# Reshaping a minibinder against a DUF3224 domain-containing protein

The target is a DUF3224 domain-containing protein from an Acidobacteriota bacterium.

Target sequence: MLGDLLYEETGQVTGIEVLPPEDGGVVLKVSLQAAGTIQGVAHTSIWTYTSTTRPDGSVFGQGRGVMTTADGDVVHLLGRASDQSGGPGSPTRYRGAFHFHTQSEKFSRLNGIAAVFEYDVEADGSSKAKIWEWT

Starting binder sequence: MKRAFRRLKNILYLLFNYFPRSGKSAEEFKKDAEYLLESAKSFFSSEESKEERKELYDLLEELEREFRKQ

Backbone model:
């Protein structure tokens, strides 16, 4: 069951590196800066993830984000996903899971939950993401 | 197989769209895109993939040409 929308962001890809291949797969390292809301509170965040494209057409992503709020909250996010895109002009549509780690008292409940997410990137490097609690 | 080549093509467009914003040169774009396609050797194992491989290298040549117009 999907619960509350926890997190929303828009962002911009800030870096792409082609890394050495793994198991016949092509590997990209992607950097991203983003801003949005977490439980209604404004945040900014930075992210780094790898995207592995395999010969069977599957794409697996995994990465980390660090988000901060104006009050000084720091929330770490860990994500793994598969890319669901399959049509022309659909460069990235990750669907997957996130977990949180924070010492913030305001957001401490996030340490105990699992979440699912959607993350879409356009050809120009602009992105949108949403995260829901999985109950 | 066609899904895999579509994904490689999308990566080429992603590099093409990103690299000018990062201040990278056409030479850097070409080098990294060629490394990408060489890293994808395992994608080129069937007769059908030969034509798709050529399409990818032709696209790279076209994108490099467009990049240099910047």
């Amino acid at each position: 069951m999907l619960g509350d929308l926890l997190y929303e962001e828009t962002g911009q890809v800030t870096g792409i590196e082609v890394l050495p291949p793994e198991d016949g797969g092509v590997v990209l390292k992607v950097s991203l800066q983003a801003a949005g809301t977490i439980q209604g509170v404004a945040h900014t965040s930075i992210w780094t993830y790898t995207s592995t494209t395999r010969p069977d057409g599957s794409v697996f992503g995994q990465g980390r984000g660090v988000m901060t709020t104006a009050d000084g909250d720091v929330v770490h996010l860990l994500g793994r996903a598969s890319d669901q895109s399959g049509g022309p002009g659909s460069p990235t549509r990750y669907r997957g899971a996130f977990h949180f780690h924070t010492q913030s008292e305001k957001f401490s409940r996030l340490n105990g939950i699992a979440a699912v997410f959607e993350y879409d990137v356009e050809a120009d490097g602009s992105s949108k993401a949403k995260i829901w609690e999985w109950t | 197989m066609k899904r895999a080549f579509r994904r490689l093509k999308n990566i080429l467009y992603l590099l093409f769209n990103y690299f000018p914003r990062s201040g990278k040169s056409a030479e850097e774009f070409k080098k990294d895109a060629e490394y990408l396609l060489e890293s994808a050797k395992s994608f080129f194992s069937s007769e059908e993939s030969k034509e798709e491989r050529k399409e990818l290298y032709d696209l790279l040549e076209e994108l490099e040409r467009e990049f240099r117009k910047q």

All structures and effects on binding described here are a prediction model's estimates, presumably sensible but never measured.

## Variant 1: A4L+L14K+L36A

In the binder's first helix, A4 rests on target P55 and L14 on target I16. In its second, L36 lies against target V18 and V26. Together, the substitutions are predicted to be severely damaging, and the starting design remains the incumbent.

The model can no longer place the binder reliably. Putting a charge beside an isoleucine and shortening a leucine beside two valines probably both spoil hydrophobic packing, though their effects cannot be separated.

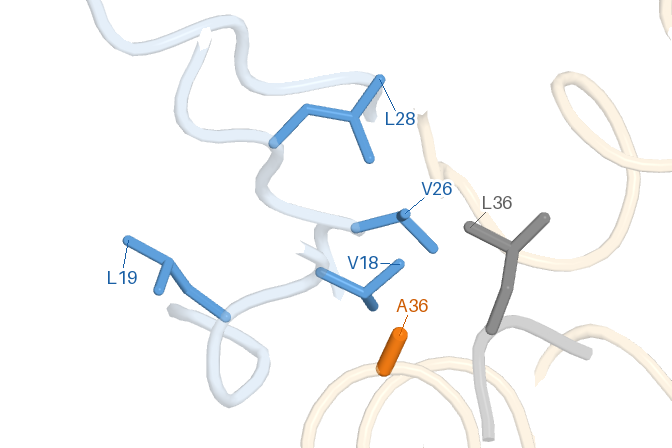
L36A laid onto the incumbent's pose, with the old side chain gray, the new one orange and target V18, L19, V26 and L28 blue. The close-ups each come from a single predicted structure, whose polar contacts are dashed; the text counts only contacts that most of the models share.

## Variant 2: Y35A

Binder Y35, in the second helix, covers target V18 and P20. With alanine there, the design is less likely to bind, by the model.

A35 only grazes target V18, and neighboring binder L36 loses its contacts with target V18 and V26. The ring seems both to cover hydrophobic surface and to help seat its helix.

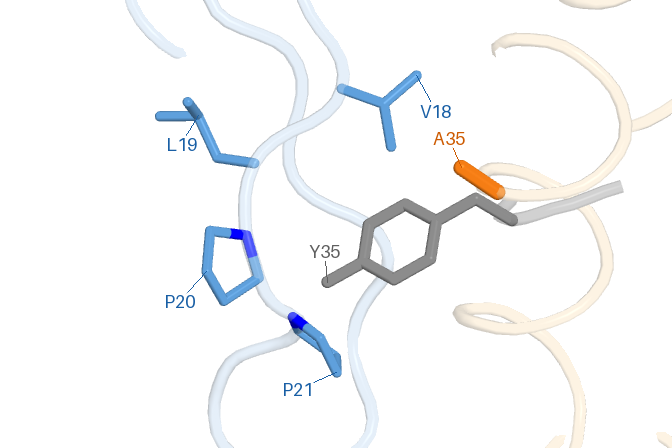
Y35A beside target V18, L19, P20 and P21.

## Variant 3: R6Y+N10Y+L14F

Along one face of the binder's first helix, R6 hydrogen-bonds to the backbone of target G86, N10 hardly reaches target S90, and L14 touches target I16. The combination is predicted to be advantageous and becomes the incumbent.

Y6 now rests on target P88. Y10 fits against target P91, T92, E122 and A123 and hydrogen-bonds to the backbone of V121, while F14 reaches target V13, I16, L28, V30, V121 and A123. The rings probably fill space that the old side chains left open, but no single one can take the credit.

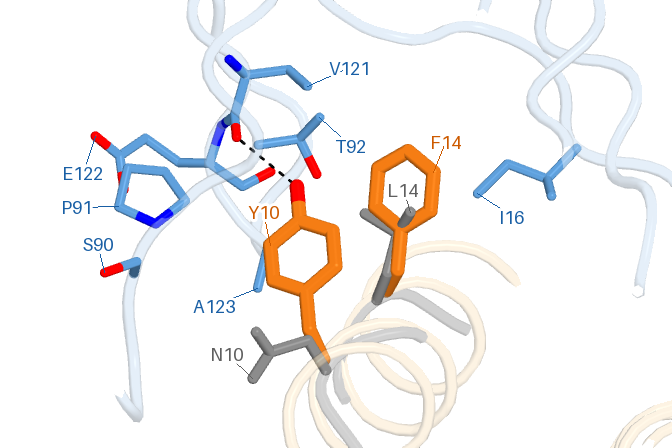
L14F and N10Y with target I16, S90 to T92 and V121 to A123.

## Variant 4: L15Y+N17R

Binder L15 lies on target I16 and V18, while N17 touches target A123 and D124 and hydrogen-bonds to the A123 backbone. By the score, this variant is far inferior.

Y15 keeps the leucine's partners, R17 merely brushes target A123, and binder Y10 loses its hold on target T92, V121 and E122. The bulkier side chains may nudge the helix out of position without gaining partners of their own.

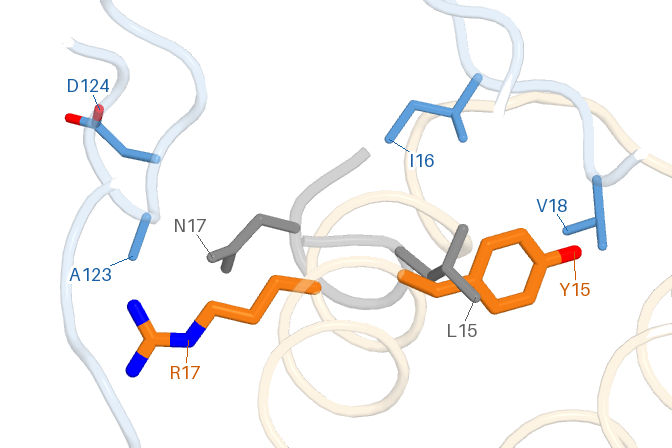
L15Y and N17R near target I16, V18, A123 and D124.

## Variant 5: F14M+N17I+A40I

Binder F14 fills the hydrophobic patch around target I16 and L28, N17 meets target A123 and D124, and A40 skims target V26. The set is predicted to be tolerated, with no clear gain, so the incumbent stays.

M14 touches only target I16 and A123, and neither isoleucine makes a lasting contact. The salt bridge from binder R7 to target D83 also goes, as does the bond from binder Y10 to target V121, though Y10 finds other partners nearby. The contacts do not explain why these losses cost so little.

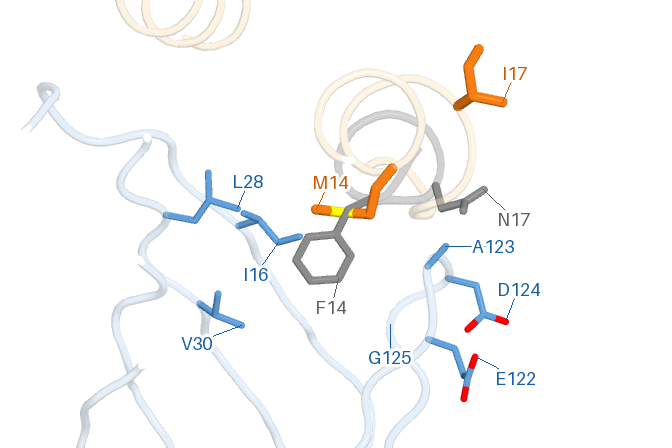
F14M and N17I with target I16, L28, V30 and E122 to G125.

## Variant 6: Y18K+Y35E+S42H

Binder Y18 lies across target G15 and I16, Y35 covers target V18 and P20, and S42 is at the fringe of target G24 and P55. The model finds this variant much less likely to bind.

K18 retains only target I16, and E35 scarcely meets target V18. H42 gains a hydrogen bond to the backbone of target G24, but that apparently cannot make up for replacing two rings with charged groups on largely nonpolar surface.

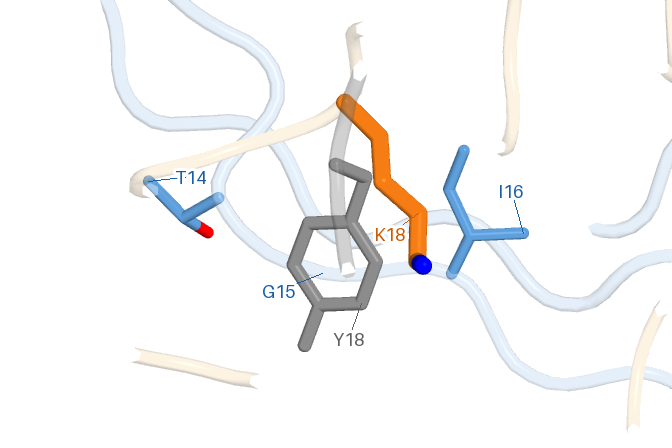
Y18K beside target T14, G15 and I16.

## Variant 7: S39H

Binder S39, in the second helix, touches P21 in a target loop. Histidine leaves the design about level by the score and is not carried forward.

H39 has the same single partner. The site seems to have room for a modest ring, although this one reaches nothing new.

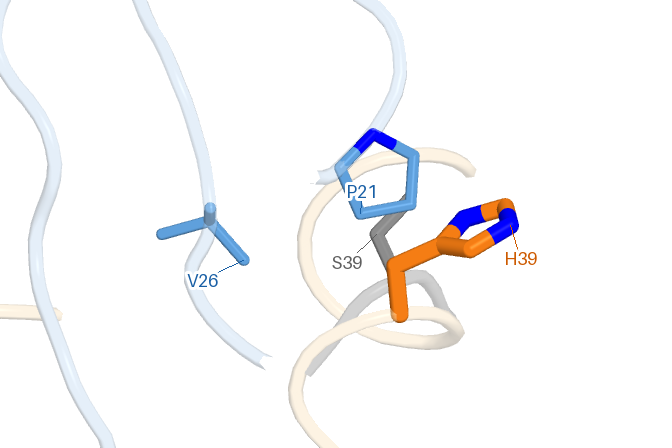
S39H near target P21 and V26.

## Variant 8: Y10G+L36V+S39H

Binder Y10 bridges the target segments around P91 and A123, L36 sits on target V18 and V26, and S39 meets target P21. These substitutions are predicted to be highly damaging.

V36 and H39 keep the same partners, but G10 has no stable contact, and binder F14 loses target V13, L28 and V30. Since S39H alone is tolerated, Y10G is the leading suspect: glycine removes the ring and tends to loosen helices. The shorter V36 may also contribute.

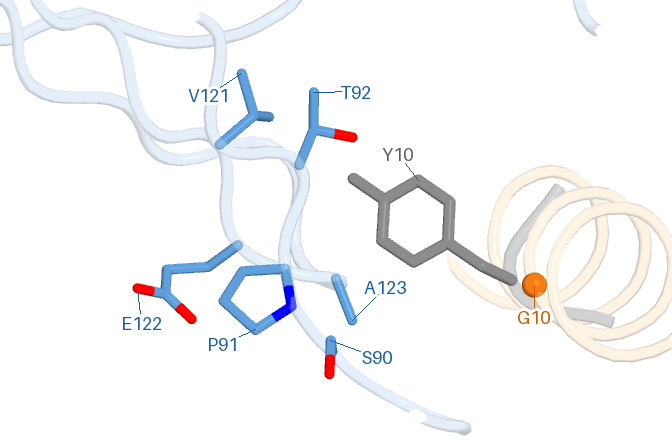
Y10G with target S90 to T92 and V121 to A123.

## Variant 9: Y10G+Y18E+Y35E

Three binder tyrosines change: Y10 between target P91 and A123, Y18 over target G15 and I16, and Y35 over target V18 and P20. The result is greatly inferior by the score.

G10 makes no persistent contact, E18 keeps only target I16, and E35 just grazes target V18. Lost ring packing is the likely cause, and the added negative charges may also suit this acidic target poorly.

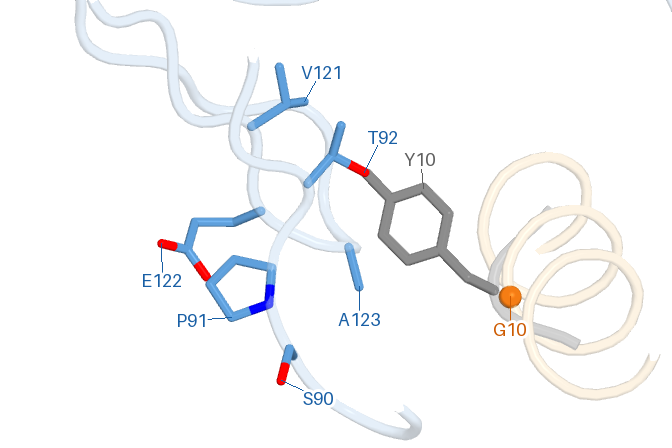
Y10G facing target P91, T92, V121, E122 and A123.

## Variant 10: Y6F+Y18L+Y35G

Binder Y6 rests on target P88, Y18 on target G15 and I16, and Y35 on target V18 and P20. By the model, the variant is less likely to bind.

F6 still meets target P88, L18 shifts to target V13 and G125, and G35 loses contact. The decline resembles that of Y35A, so removing that ring could be enough to account for it, leaving the other two effects uncertain.

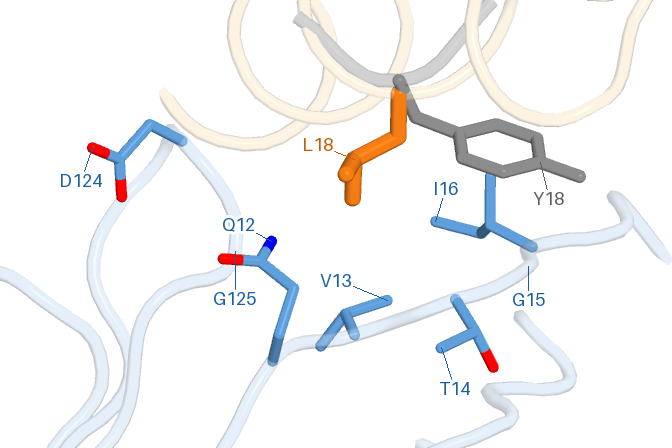
Y18L among target Q12 to I16, D124 and G125.

## Variant 11: Y13N+N17A+F43Y

Binder Y13 brushes target A123, N17 bonds to that residue's backbone, and F43 nestles against target V26, T53, R54 and P55. The trio is predicted to be strongly damaging.

Y43 gains hydrogen bonds to the backbone of target G24, V26 and T53. However, N13 and A17 offer little contact, and binder Y10 loses target E122 and A123. Poorer seating of the first helix may outweigh the new bonds, or burying a hydroxyl may cost more than they return.

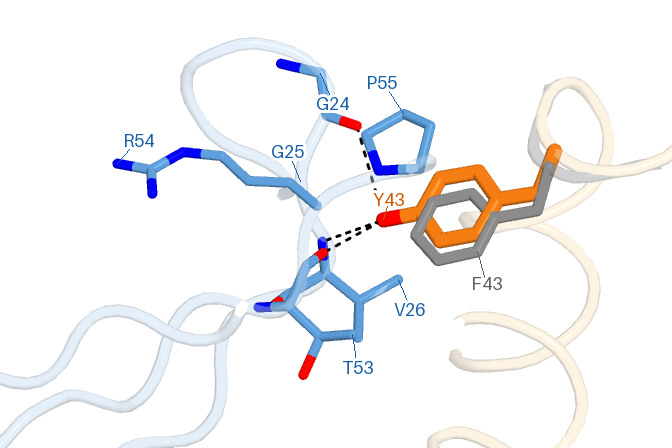
F43Y between target G24 to V26 and T53 to P55.

## Variant 12: R3E+Y6P+F43Y

Binder R3 hydrogen-bonds to the backbone of target G57 and D83, Y6 touches target P88, and F43 sits between target V26 and P55. This variant is far less likely to bind, by the model.

No dependable arrangement of the complex emerges. Proline may disrupt the first helix, and E3 would bring a negative charge near target D83. F43Y has now appeared in two steep declines, though never alone.

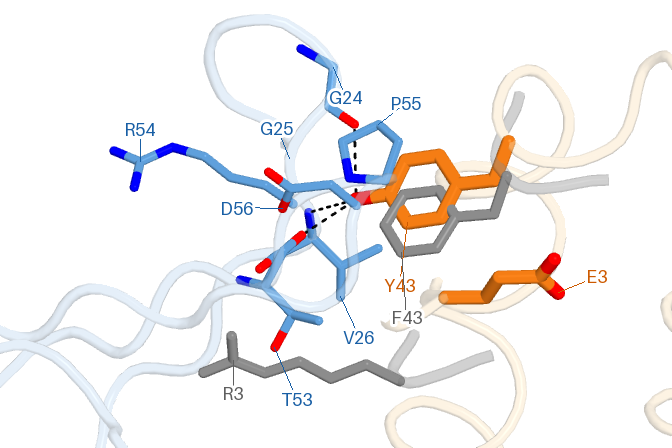
F43Y and R3E with target G24 to V26 and T53 to D56.

## Variant 13: Y10K+N17V+A40M

Binder Y10 contacts target P91, T92 and V121 to A123, N17 adjoins target A123 and D124, and A40 lightly touches target V26. The score marks the variant as far inferior.

The binder's position is too uncertain to read contacts from. Variant 5 tolerates similar hydrophobic substitutions at binder positions 17 and 40, so suspicion falls on Y10K, whose flexible, charged chain is probably a poor replacement for a flat ring.

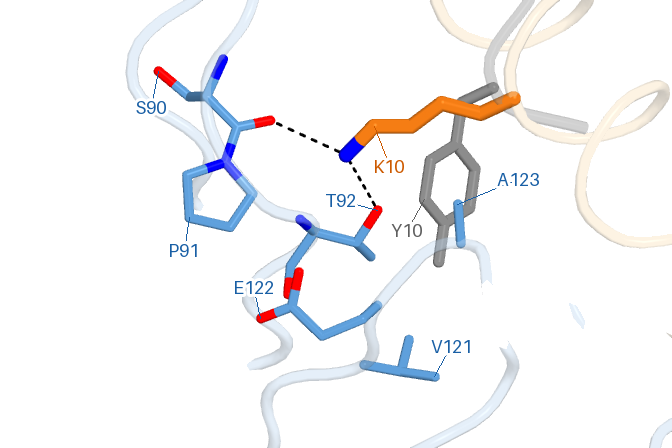
Y10K beside target S90 to T92 and V121 to A123.

## Variant 14: N17Y+S39W

Binder N17 lies against the target loop at A123 and D124, and S39 against another at P21. Introducing both rings is predicted to be very damaging.

The model settles on no trustworthy pose, so contacts offer no explanation. Either ring might crowd the loop it faces.

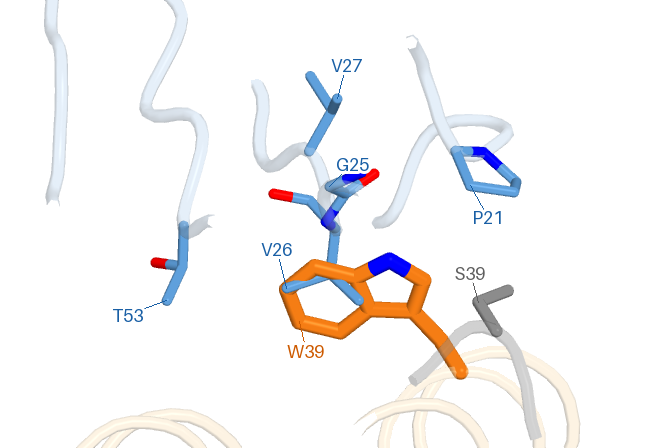
S39W laid onto the incumbent's pose, near target P21, G25, V26, V27 and T53.

## Variant 15: R21Y+Y35L+F43W

Binder R21 hydrogen-bonds to the backbone of target V13 and D124, Y35 covers target V18 and P20, and F43 meets target V26 and T53 to P55. Binding becomes much less likely, by the model.

Y21 has no steady partner, L35 keeps only target V18, and binder Y10 loses target P91, T92 and V121. W43 adds contact with target G25 and a bond to the G24 backbone. The losses probably overwhelm any local gain.

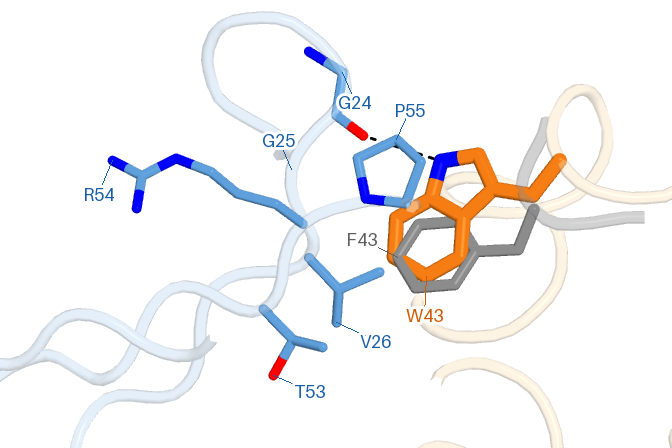
F43W with target G24 to V26 and T53 to P55.

## Variant 16: F43W

Here only binder F43 changes, in its niche against target V26, T53, R54 and P55. The variant is superior by the score and becomes the incumbent.

W43 keeps those partners, reaches target G25 and hydrogen-bonds to the G24 backbone. Its larger ring, which carries an NH donor, likely fits this niche more fully. The result also points to R21Y, Y35L or both as the trouble in variant 15: a useful substitution can be masked by its companions.

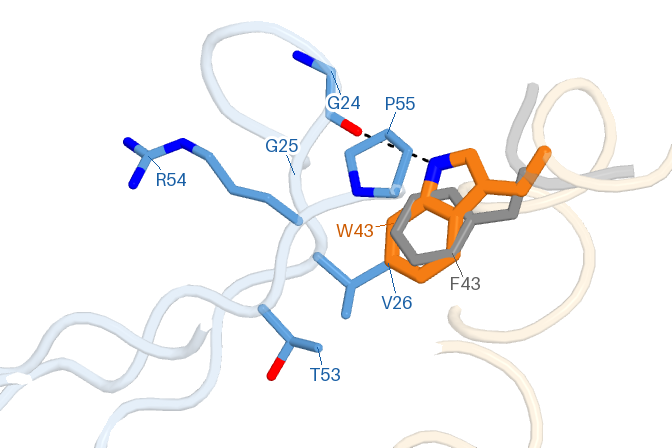
F43W beside target G24, G25, V26, T53, R54 and P55.

## Variant 17: D32A

Binder D32, in the second helix, leans on target V18. Alanine is predicted to be tolerated, and the incumbent is retained.

A32 hardly reaches the valine. A carboxylate has little to offer a nonpolar side chain, so the original contact is presumably worth little.

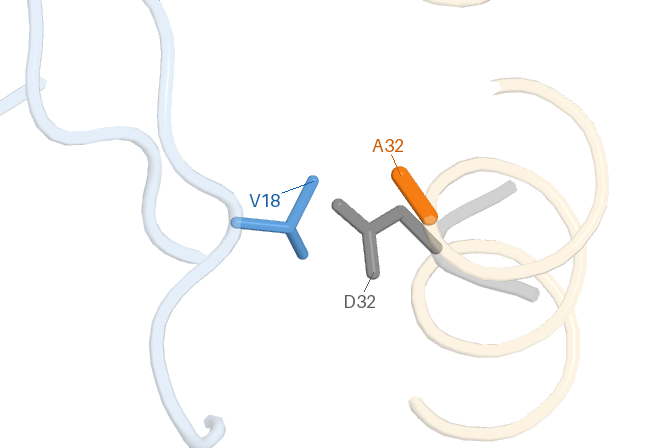
D32A next to target V18.

## Variant 18: P20L+S39Y

The binder's P20, in the first helix, has no stable target contact, while its S39 touches target P21. The pair is predicted to be advantageous, and both substitutions pass into the incumbent.

Y39 spreads over target P21, G24, G25 and V26, although binder W43 gives up its bond to target G24 and its contact with T53. L20 still has no lasting partner. Wider coverage of the loop may help, as may removing a proline from a helix.

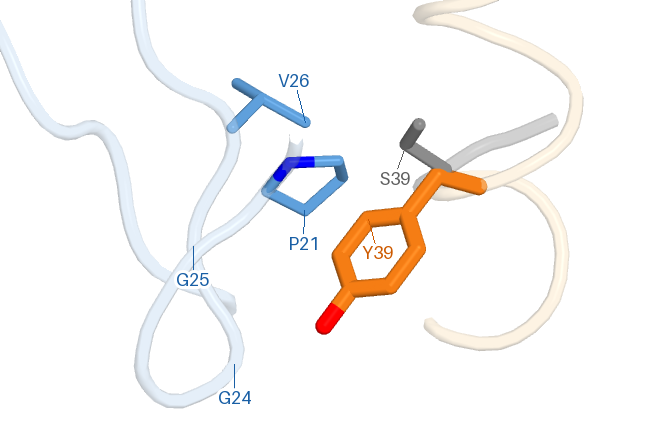
S39Y against target P21, G24, G25 and V26.

## Variant 19: Y39H

Binder Y39 spans target P21 and G24 to V26. With histidine instead, the design is about as likely to bind, by the model, and the incumbent keeps its tyrosine.

H39 touches only target P21, while binder W43 picks up target G25 and T53, perhaps compensating. Histidine has now matched both serine and tyrosine here, which hints that P20L contributes to the gain in variant 18.

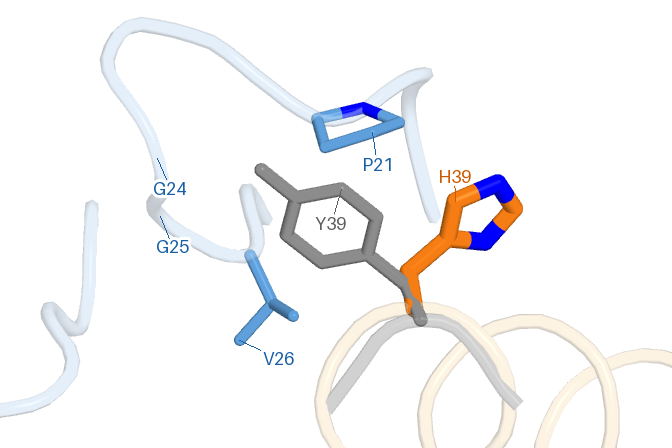
Y39H against target P21, G24, G25 and V26.

## The resulting design

The best design is variant 18, which carries R6Y+N10Y+L14F+P20L+S39Y+F43W. It is far superior to the start by the score, and its interface is predicted with confidence.

Final binder sequence: MKRAFYRLKYILYFLFNYFLRSGKSAEEFKKDAEYLLEYAKSWFSSEESKEERKELYDLLEELEREFRKQ

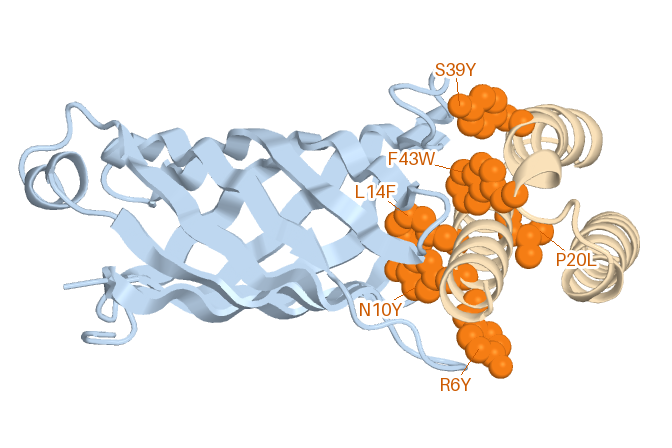
The final complex, with the target pale blue, the binder pale orange and side chains that differ from the start as orange spheres.

## What this target wants from a binder

The predictions favor broad, mostly aromatic side chains on the target's hydrophobic strands and neighboring loops. On the binder's first helix, that means tyrosine at 10 between target P91 and A123, a hydrophobic residue such as phenylalanine or methionine at 14, and rings at 6 and 18. Binder I11 and L15 extend the nonpolar face, while R3, R7 and R21 flank it, with R7 pairing with target D83 and R21 bonding to target backbone.

On the second helix, single substitutions give the clearest evidence: the model prefers tyrosine to alanine at 35 and tryptophan to phenylalanine at 43. Binder L36 covers target V18 and V26, and positions 32 and 39 allow some variety.

The predictions argue against charges at binder positions 10, 14, 18 and 35, glycine or proline in place of contacting rings, replacing R3 or R21, and very bulky residues at 17. Tryptophan at 39 and tyrosine at 43 are also suspect. These cautions come from combined substitutions, so each remains an inference.